Interviewer: What surface does this minibinder cover? The target is an Activator of Hsp90 ATPase homolog 1-like protein from Bacillaceae.

Target sequence: MKRKLEQTQVKELLIAQYDFLVDAPTEYVFKCVNDDEMILQWNDHLVENVYESPEDQLNPKAGSRFKSVQLIEKKKFTVDAVLTVYEPPYRVDVSAETKEGTSTTSYQLSREGGYTRLMIEVTMIPSNWFYRMNARLFGWAARMMYLEQFEKLEKFCEENYTHNWDSSQ

Starting binder sequence: MSEEEKLKEFLEKLKEKDPDLFEIASAFLGRELEFDLEEEKGKEGKIKILEFQIKIGEVFYEVDPSDGVLAQIEMAKEMLRKLR

The predicted pose of the binder on its target:
Amino acid sequence: MKRKLEQTQVKELLIAQYDFLVDAPTEYVFKCVNDDEMILQWNDHLVENVYESPEDQLNPKAGSRFKSVQLIEKKKFTVDAVLTVYEPPYRVDVSAETKEGTSTTSYQLSREGGYTRLMIEVTMIPSNWFYRMNARLFGWAARMMYLEQFEKLEKFCEENYTHNWDSSQ
Amino acid sequence: MSEEEKLKEFLEKLKEKDPDLFEIASAFLGRELEFDLEEEKGKEGKIKILEFQIKIGEVFYEVDPSDGVLAQIEMAKEMLRKLR
């Protein structure tokens, strides 16, 4: 199939998917992906999130904006981020807006028996077909990095929760 | 510079830097191909793909310097370092 898209027709790309079950309450797992103090413990790249106001940090909602400062290897990057979906304890989507496009990480939680299932999806809408081409050629490295980080998240969820799960689900 | 001019410059620079990689990238752009992380690639295969990504990224950065392209390059470098 040959690409013939105009800039206004650029399609969403799937970068990575990750899915796991964890023996922890859904409310706890949600904190692991939503609360900065939890994220800083498993994510190798997050340095800090800078919010427009204290209210935005304390009372997040769909549309809340912040700047995310990340360190990858030896370089810092600051991206403009927005909570595009905020439905605790079941869903949060974080979108990063850049010149190259908008990437979204979606965390979707559900209860399965005594467990919480976390489904994670990373997608990108490139700004144009040139950046779509870039994203396609780089996709493997980004996917590998995301999967490694989500494995760390899974391990963090399992190890950081004090378990009495068999009785509390 | 238009998207078409950027593509042309990218391909020209890639061809100068690495003609074999140019052929791979040109074929890839002509089709809807993706690399699959879960393929039966061993450690050496993963290293080669990451080296490929870094080279392509550097050429992209020369054509269109941006933090996003730079971040992608650094992601590949991080993963390569962890494999070695």

Designer: Mostly a greasy helical stretch, including the target's Phe130, Met133, Leu137, Phe138, Trp140 and Met145, with charged residues around the rim. All structures and outcomes here are computed, so they are plausible estimates rather than measurements.

Interviewer: The first candidate changes the binder's Glu9 to Lys and Phe28 to Tyr. What happens?

Designer: It is level by the score, so the starting design remains the parent, the best so far on which changes are made. Position 9 has no steady target contact either way. In helix 2, Tyr28 keeps a ring against the target's Arg136 and Leu137, and adds a backbone hydrogen bond to Arg136 without evident benefit.

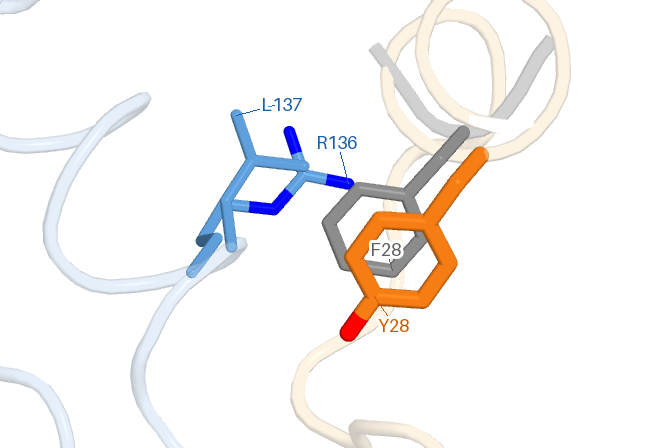
Phe28 to Tyr, with the old side chain gray, the new one orange, and target residues Arg136 and Leu137 blue. The close-ups each come from a single predicted structure, whose polar contacts are dashed; the description keeps to bonds found in a majority of the models.

Interviewer: What about Glu32 to Leu and Asp36 to His?

Designer: The pair is predicted to diminish binding and is dropped. Leucine cannot keep loop residue Glu32's salt bridge to the target's Arg132, which may explain the loss. Asp36 only grazes the target, and histidine finds no lasting partner.

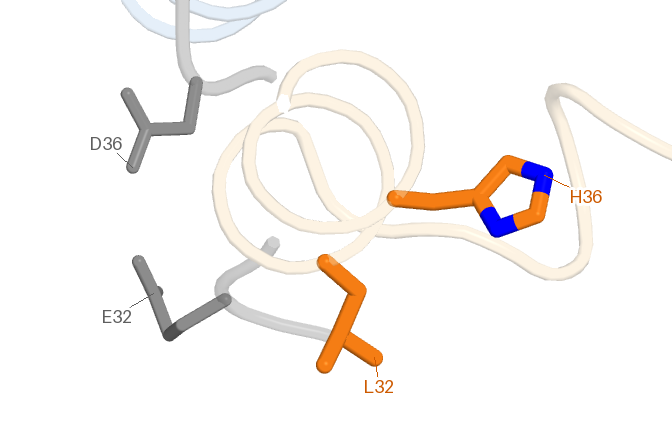
Glu32 to Leu and Asp36 to His, with the old binder laid onto the new pose and no target residue near enough to draw.

Interviewer: And Lys6 to Thr, Leu29 to Arg, Glu32 to Gln and Pro65 to Asp?

Designer: This candidate is inferior by the score. Position 29 leaves the target's Met133 and Leu137 for Trp129, and position 32 again loses its salt bridge. Putting a charge in place of a well-seated leucine probably hurts, though no change is isolated.

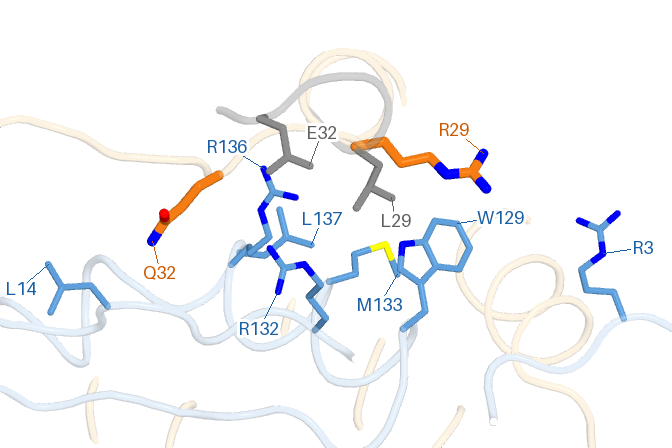
Leu29 to Arg and Glu32 to Gln, near target residues including Trp129, Arg132, Met133 and Arg136.

Interviewer: Next come Lys6 to Leu, Asp36 to Glu and Met79 to Val.

Designer: They are predicted to diminish binding greatly, and the binder cannot be placed reliably. In the parent, Met79 of helix 4 lies against the target's Met144 and Met145. Valine is shorter and less comfortable in a helix, making it one suspect.

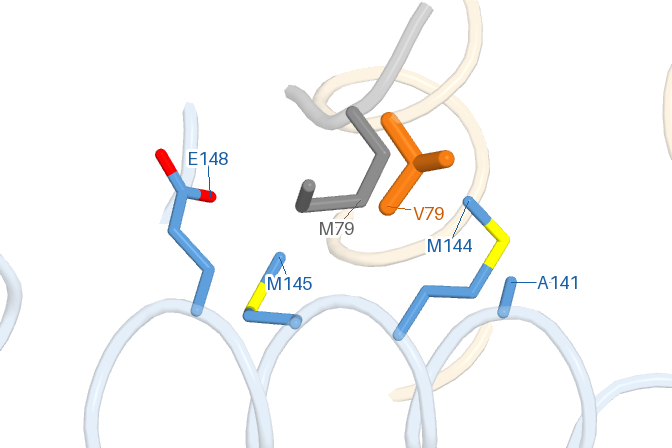
Met79 to Val, with target Ala141, Met144, Met145 and Glu148.

Interviewer: How do Gly30 to Ala and Met75 to Leu fare?

Designer: They roughly tie with the parent, which stays. Position 30 makes no steady contact. Leu75 keeps the target's Ile72 and Met145 and trades Ala142 for Phe138, suggesting that another sizeable hydrophobic side chain can serve here.

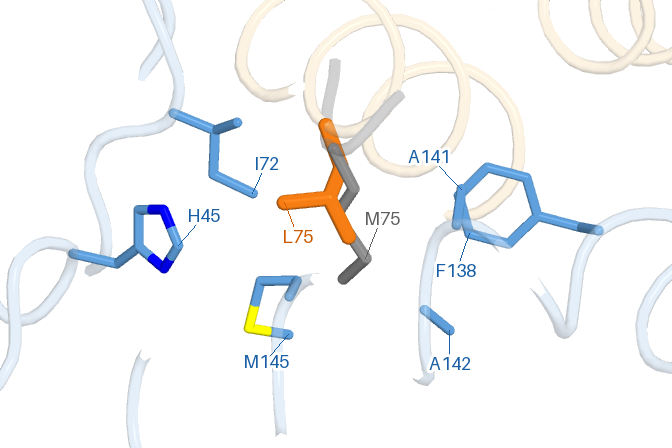
Met75 to Leu, among target residues including Ile72, Phe138, Ala142 and Met145.

Interviewer: What of Glu4 to Gln, Phe28 to Tyr, Phe60 to Met and Gln72 to Asn?

Designer: Together they are predicted to boost binding, and all four carry forward. In helix 3, Met60 keeps the target's Phe130, Met133 and Asn134 but releases Leu137. In helix 4, the shorter Asn72 still hydrogen-bonds to the target's Asn134 and touches Phe138. Gln4 and Tyr28 have no steady contacts. A flexible methionine and a compact amide may let the helices settle better, but the credit belongs to the group.

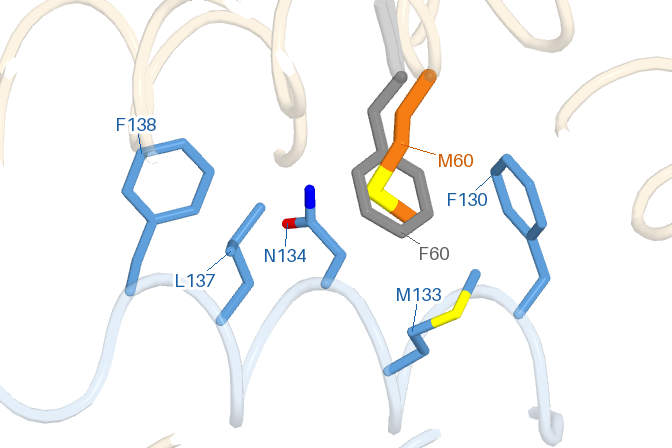
Phe60 to Met, with target Phe130, Met133, Asn134, Leu137 and Phe138.

Interviewer: On that parent, what follows from Leu29 to Val, Leu50 to Tyr, Glu74 to Ala and Glu78 to Arg?

Designer: The candidate is far inferior by the score, with no trustworthy placement. All four original residues touch the target: Leu29 at Met133, Leu50 at Trp140, Glu74 at Ile72, Lys75 and Phe77, and Glu78 through a hydrogen bond to His45. Arginine might ease repulsion from the target's Glu73 and Glu148, but any such benefit appears overwhelmed.

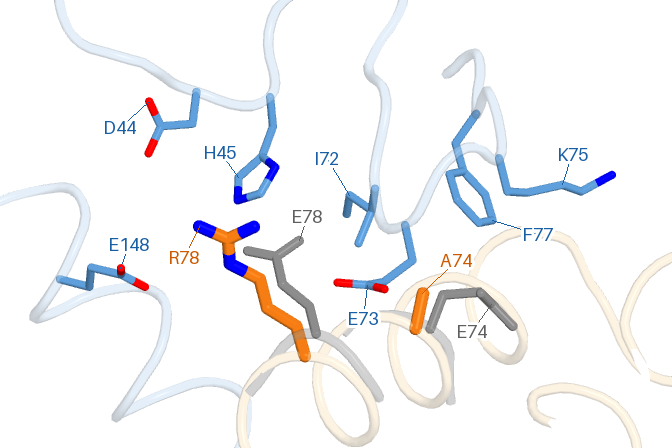
Glu78 to Arg and Glu74 to Ala, near target residues including His45, Glu73, Lys75 and Glu148.

Interviewer: And Gln53 to Lys with Ser66 to Gly?

Designer: That is predicted to diminish binding sharply, leaving the pose uncertain. In the parent, Gln53 hydrogen-bonds to the backbone of the target's Leu137, and Ser66 to the target's Glu100. Glycine removes the hydroxyl and may loosen its loop, although the lysine's share is unresolved.

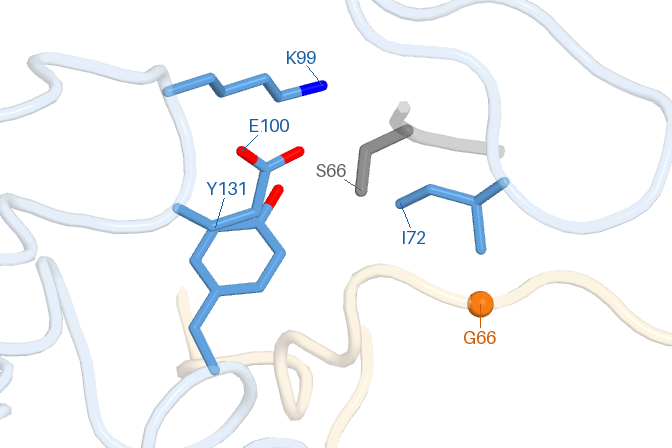
Ser66 to Gly, laid onto the parent's pose, with target Ile72, Lys99, Glu100 and Tyr131.

Interviewer: What do Ile56 to Lys and Asn72 to Ala do?

Designer: By the score, they are much inferior. Ala72 loses both the hydrogen bond to the target's Asn134 and the contact with Phe138. Position 56 shifts from the target's Leu137 to Phe138, bringing a charge to an oily patch. Either could be costly.

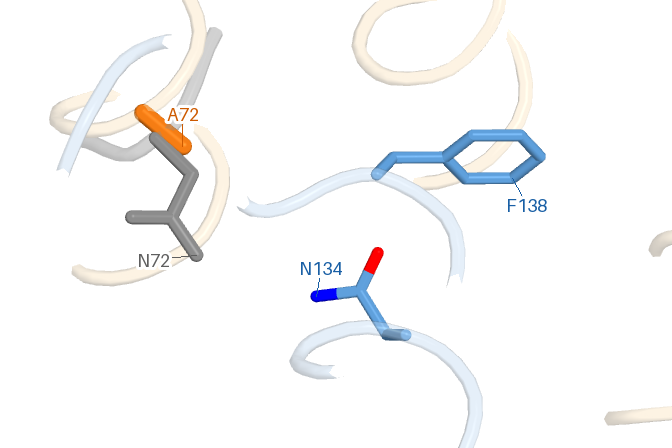
Asn72 to Ala, with target Asn134 and Phe138.

Interviewer: How about Lys6 to Met, Gln53 to Lys and Asp67 to Pro?

Designer: These are predicted to diminish binding severely. Their own contacts don't explain it: Met6 adds the target's Tyr131, Lys53 keeps the backbone bond and adds Trp140, and Pro67 still meets Phe77. Nearby, the binder's Val69 and Ala71 lose contacts, so proline may disturb the start of helix 4.

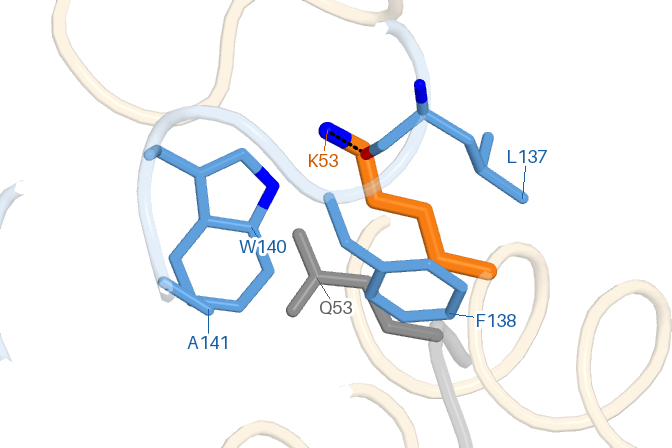
Gln53 to Lys, with target Leu137, Phe138, Trp140 and Ala141.

Interviewer: And Lys6 to Met, Glu34 to Asp and Gln53 to Lys?

Designer: This candidate is superior by the score and becomes the parent. Met6, in helix 1, spans the target's Phe130 and Tyr131, rings that suit a nonpolar chain. Lys53 retains the hydrogen bond to the target's Leu137 backbone, while Asp34 gives up salt bridges to the target's Arg136 and Arg143. Since the previous candidate shares Met6 and Lys53, its proline looks like the liability, although Asp34 also differs.

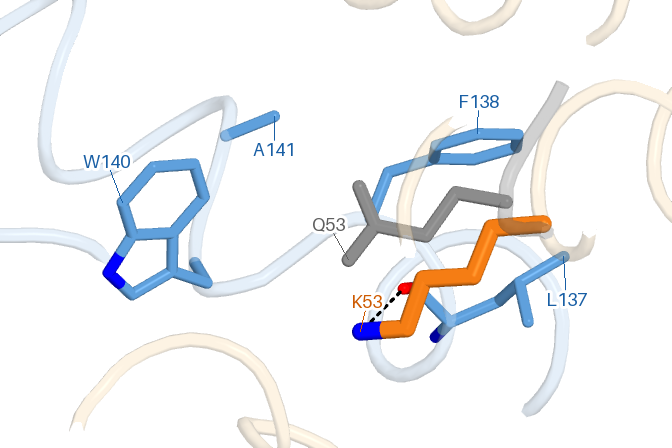
Gln53 to Lys, beside the target's Leu137, Phe138, Trp140 and Ala141.

Interviewer: Next are Glu3 to Ile, Phe10 to Tyr and Ile56 to Val.

Designer: They come out far inferior by the score. Ile3 still touches the target's Asn128 and Trp129 but loses glutamate's hydrogen bond to the Trp129 backbone. Tyr10 loses hold of the target's Phe130 and Met133, perhaps because its hydroxyl fits poorly there. Val56 keeps the contact with the target's Leu137.

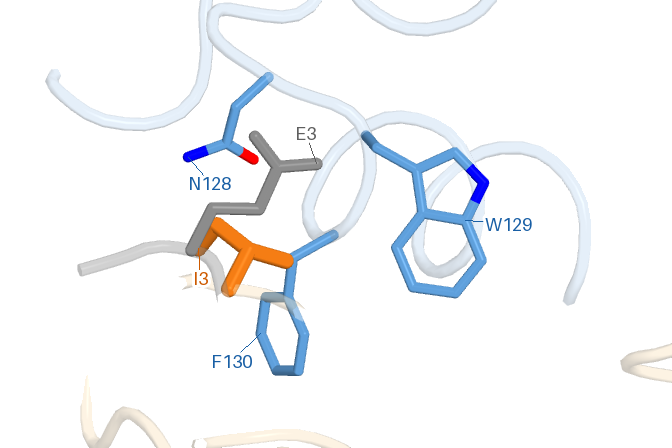
Glu3 to Ile, with target Asn128, Trp129 and Phe130.

Interviewer: What happens with Leu29 to Val, Ile54 to Gln and Ile56 to Ser?

Designer: The trio is predicted to diminish binding greatly, and no dependable pose emerges. The parent's Leu29 and Ile56 cover the target's Met133 and Leu137, while Ile54 only brushes Phe138. Smaller or more polar replacements plausibly weaken that hydrophobic cover or the binder's own fold.

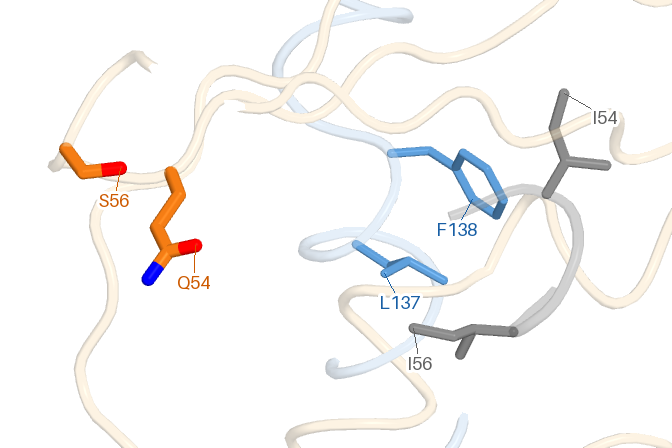
Ile54 to Gln and Ile56 to Ser, laid onto the parent's pose, with target Leu137 and Phe138.

Interviewer: And Asp36 to Glu, Val69 to Leu, Asn72 to Leu and Met79 to Ala?

Designer: Much inferior by the score, with the binder's position unresolved. Leucine cannot make Asn72's hydrogen bond to the target's Asn134, and alanine lacks Met79's reach toward the target's Met144 and Met145. Asp36's salt bridge to the target's Arg143 and Val69's contact with Tyr131 are also at risk, so blame cannot be assigned.

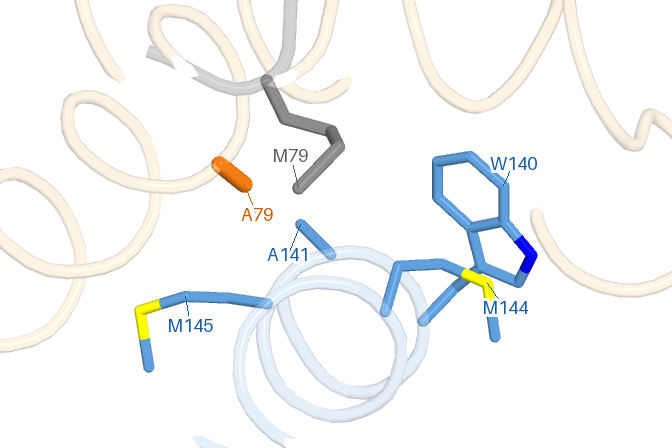
Met79 to Ala, laid onto the parent's pose, with target Trp140, Ala141, Met144 and Met145.

Interviewer: What about Leu7 to Val and Phe10 to Leu?

Designer: These helix 1 changes are predicted to boost binding, and both are kept. Position 7 remains marginal, and Leu10 holds the target's Phe130 and Met133 as phenylalanine does. Elsewhere, the binder's Tyr28 gains the target's Leu137 and Lys53 gains Phe138, although Glu32 loses its salt bridge. Smaller nonpolar side chains may help the neighbouring helices seat.

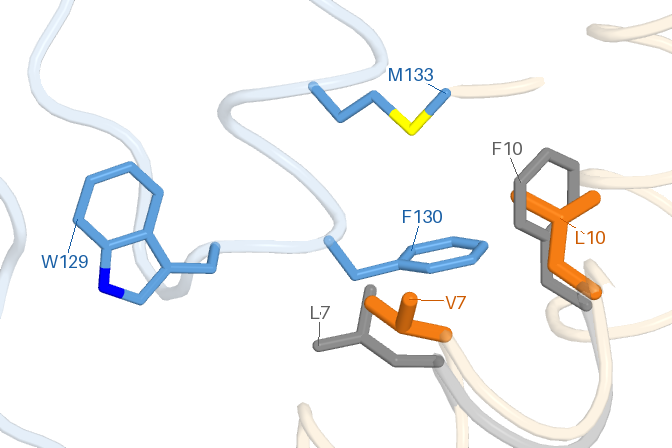
Phe10 to Leu and Leu7 to Val, with target Trp129, Phe130 and Met133.

Interviewer: How do Glu39 to Asp, Lys53 to Leu and Arg81 to Lys compare?

Designer: They are far inferior by the score. In the loop, the shorter Asp39 loses a hydrogen bond to the target's Trp140 and a salt bridge to Arg143. Leu53 touches the target's Phe138 and Trp140, but its side chain cannot bond to the Leu137 backbone. Lys81 preserves the salt bridge to the target's Glu73, so the other two seem likelier causes.

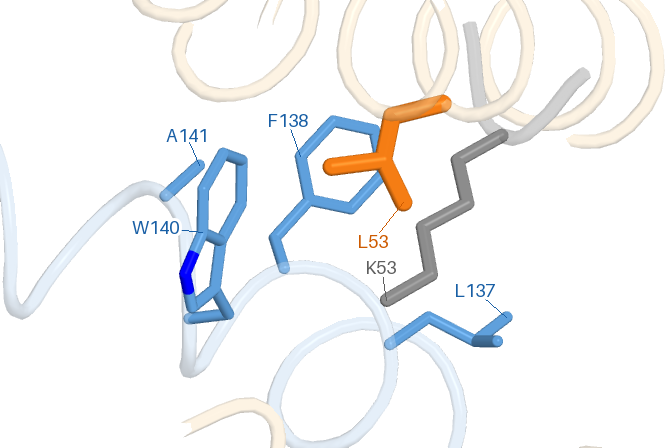
Lys53 to Leu, with target Leu137, Phe138, Trp140 and Ala141.

Interviewer: And Met6 to Lys, Tyr28 to Phe, Lys53 to Gln and Asn72 to Gln?

Designer: Restoring these starting residues is predicted to diminish binding greatly. Lys6 loses the target's Tyr131, and Gln72 misses the hydrogen bond to the target's Asn134, while Phe28 and Gln53 still engage Leu137. Gln72 makes that bond in the starting design, so its fit seems to depend on its surroundings.

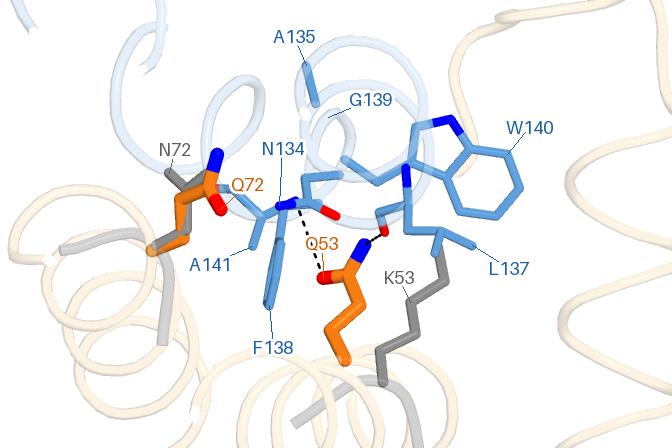
Lys53 to Gln and Asn72 to Gln, near target residues including Asn134, Leu137, Phe138 and Ala141.

Interviewer: Which design is best overall?

Designer: The candidate that introduces Val7 and Leu10, which also inherits Gln4, Met6, Tyr28, Asp34, Lys53, Met60 and Asn72. It is far superior to the start by the score, and its interface is confidently predicted.

Final sequence: MSEQEMVKELLEKLKEKDPDLFEIASAYLGRELDFDLEEEKGKEGKIKILEFKIKIGEVMYEVDPSDGVLANIEMAKEMLRKLR

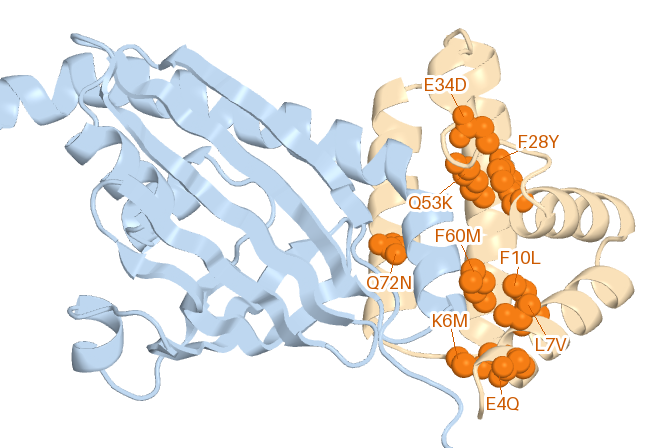
The whole final complex, with the target pale blue, the binder pale orange, and side chains that differ from the start as orange spheres.

Interviewer: So what does this target want from a binder?

Designer: The predictions favor nonpolar cover along its helical stretch: binder Met6, Leu10 and Met60 around the target's Phe130, Leu29 on Met133, Ile56 on Leu137, and Met75 and Met79 against Met145.

They also favor polar partners of suitable reach. The binder's Asn72 bonds to the target's Asn134, Lys53 to the Leu137 backbone, Glu3 to the Trp129 backbone, Ser66 to Glu100, and Glu39 to Trp140 and Arg143.

Candidates fare poorly when they remove those bonding groups, shorten the binder's Met79 or Leu29, put polar or charged residues at 29 or 56, or place proline at 67. Because the changes come in groups, each of these preferences is an inference.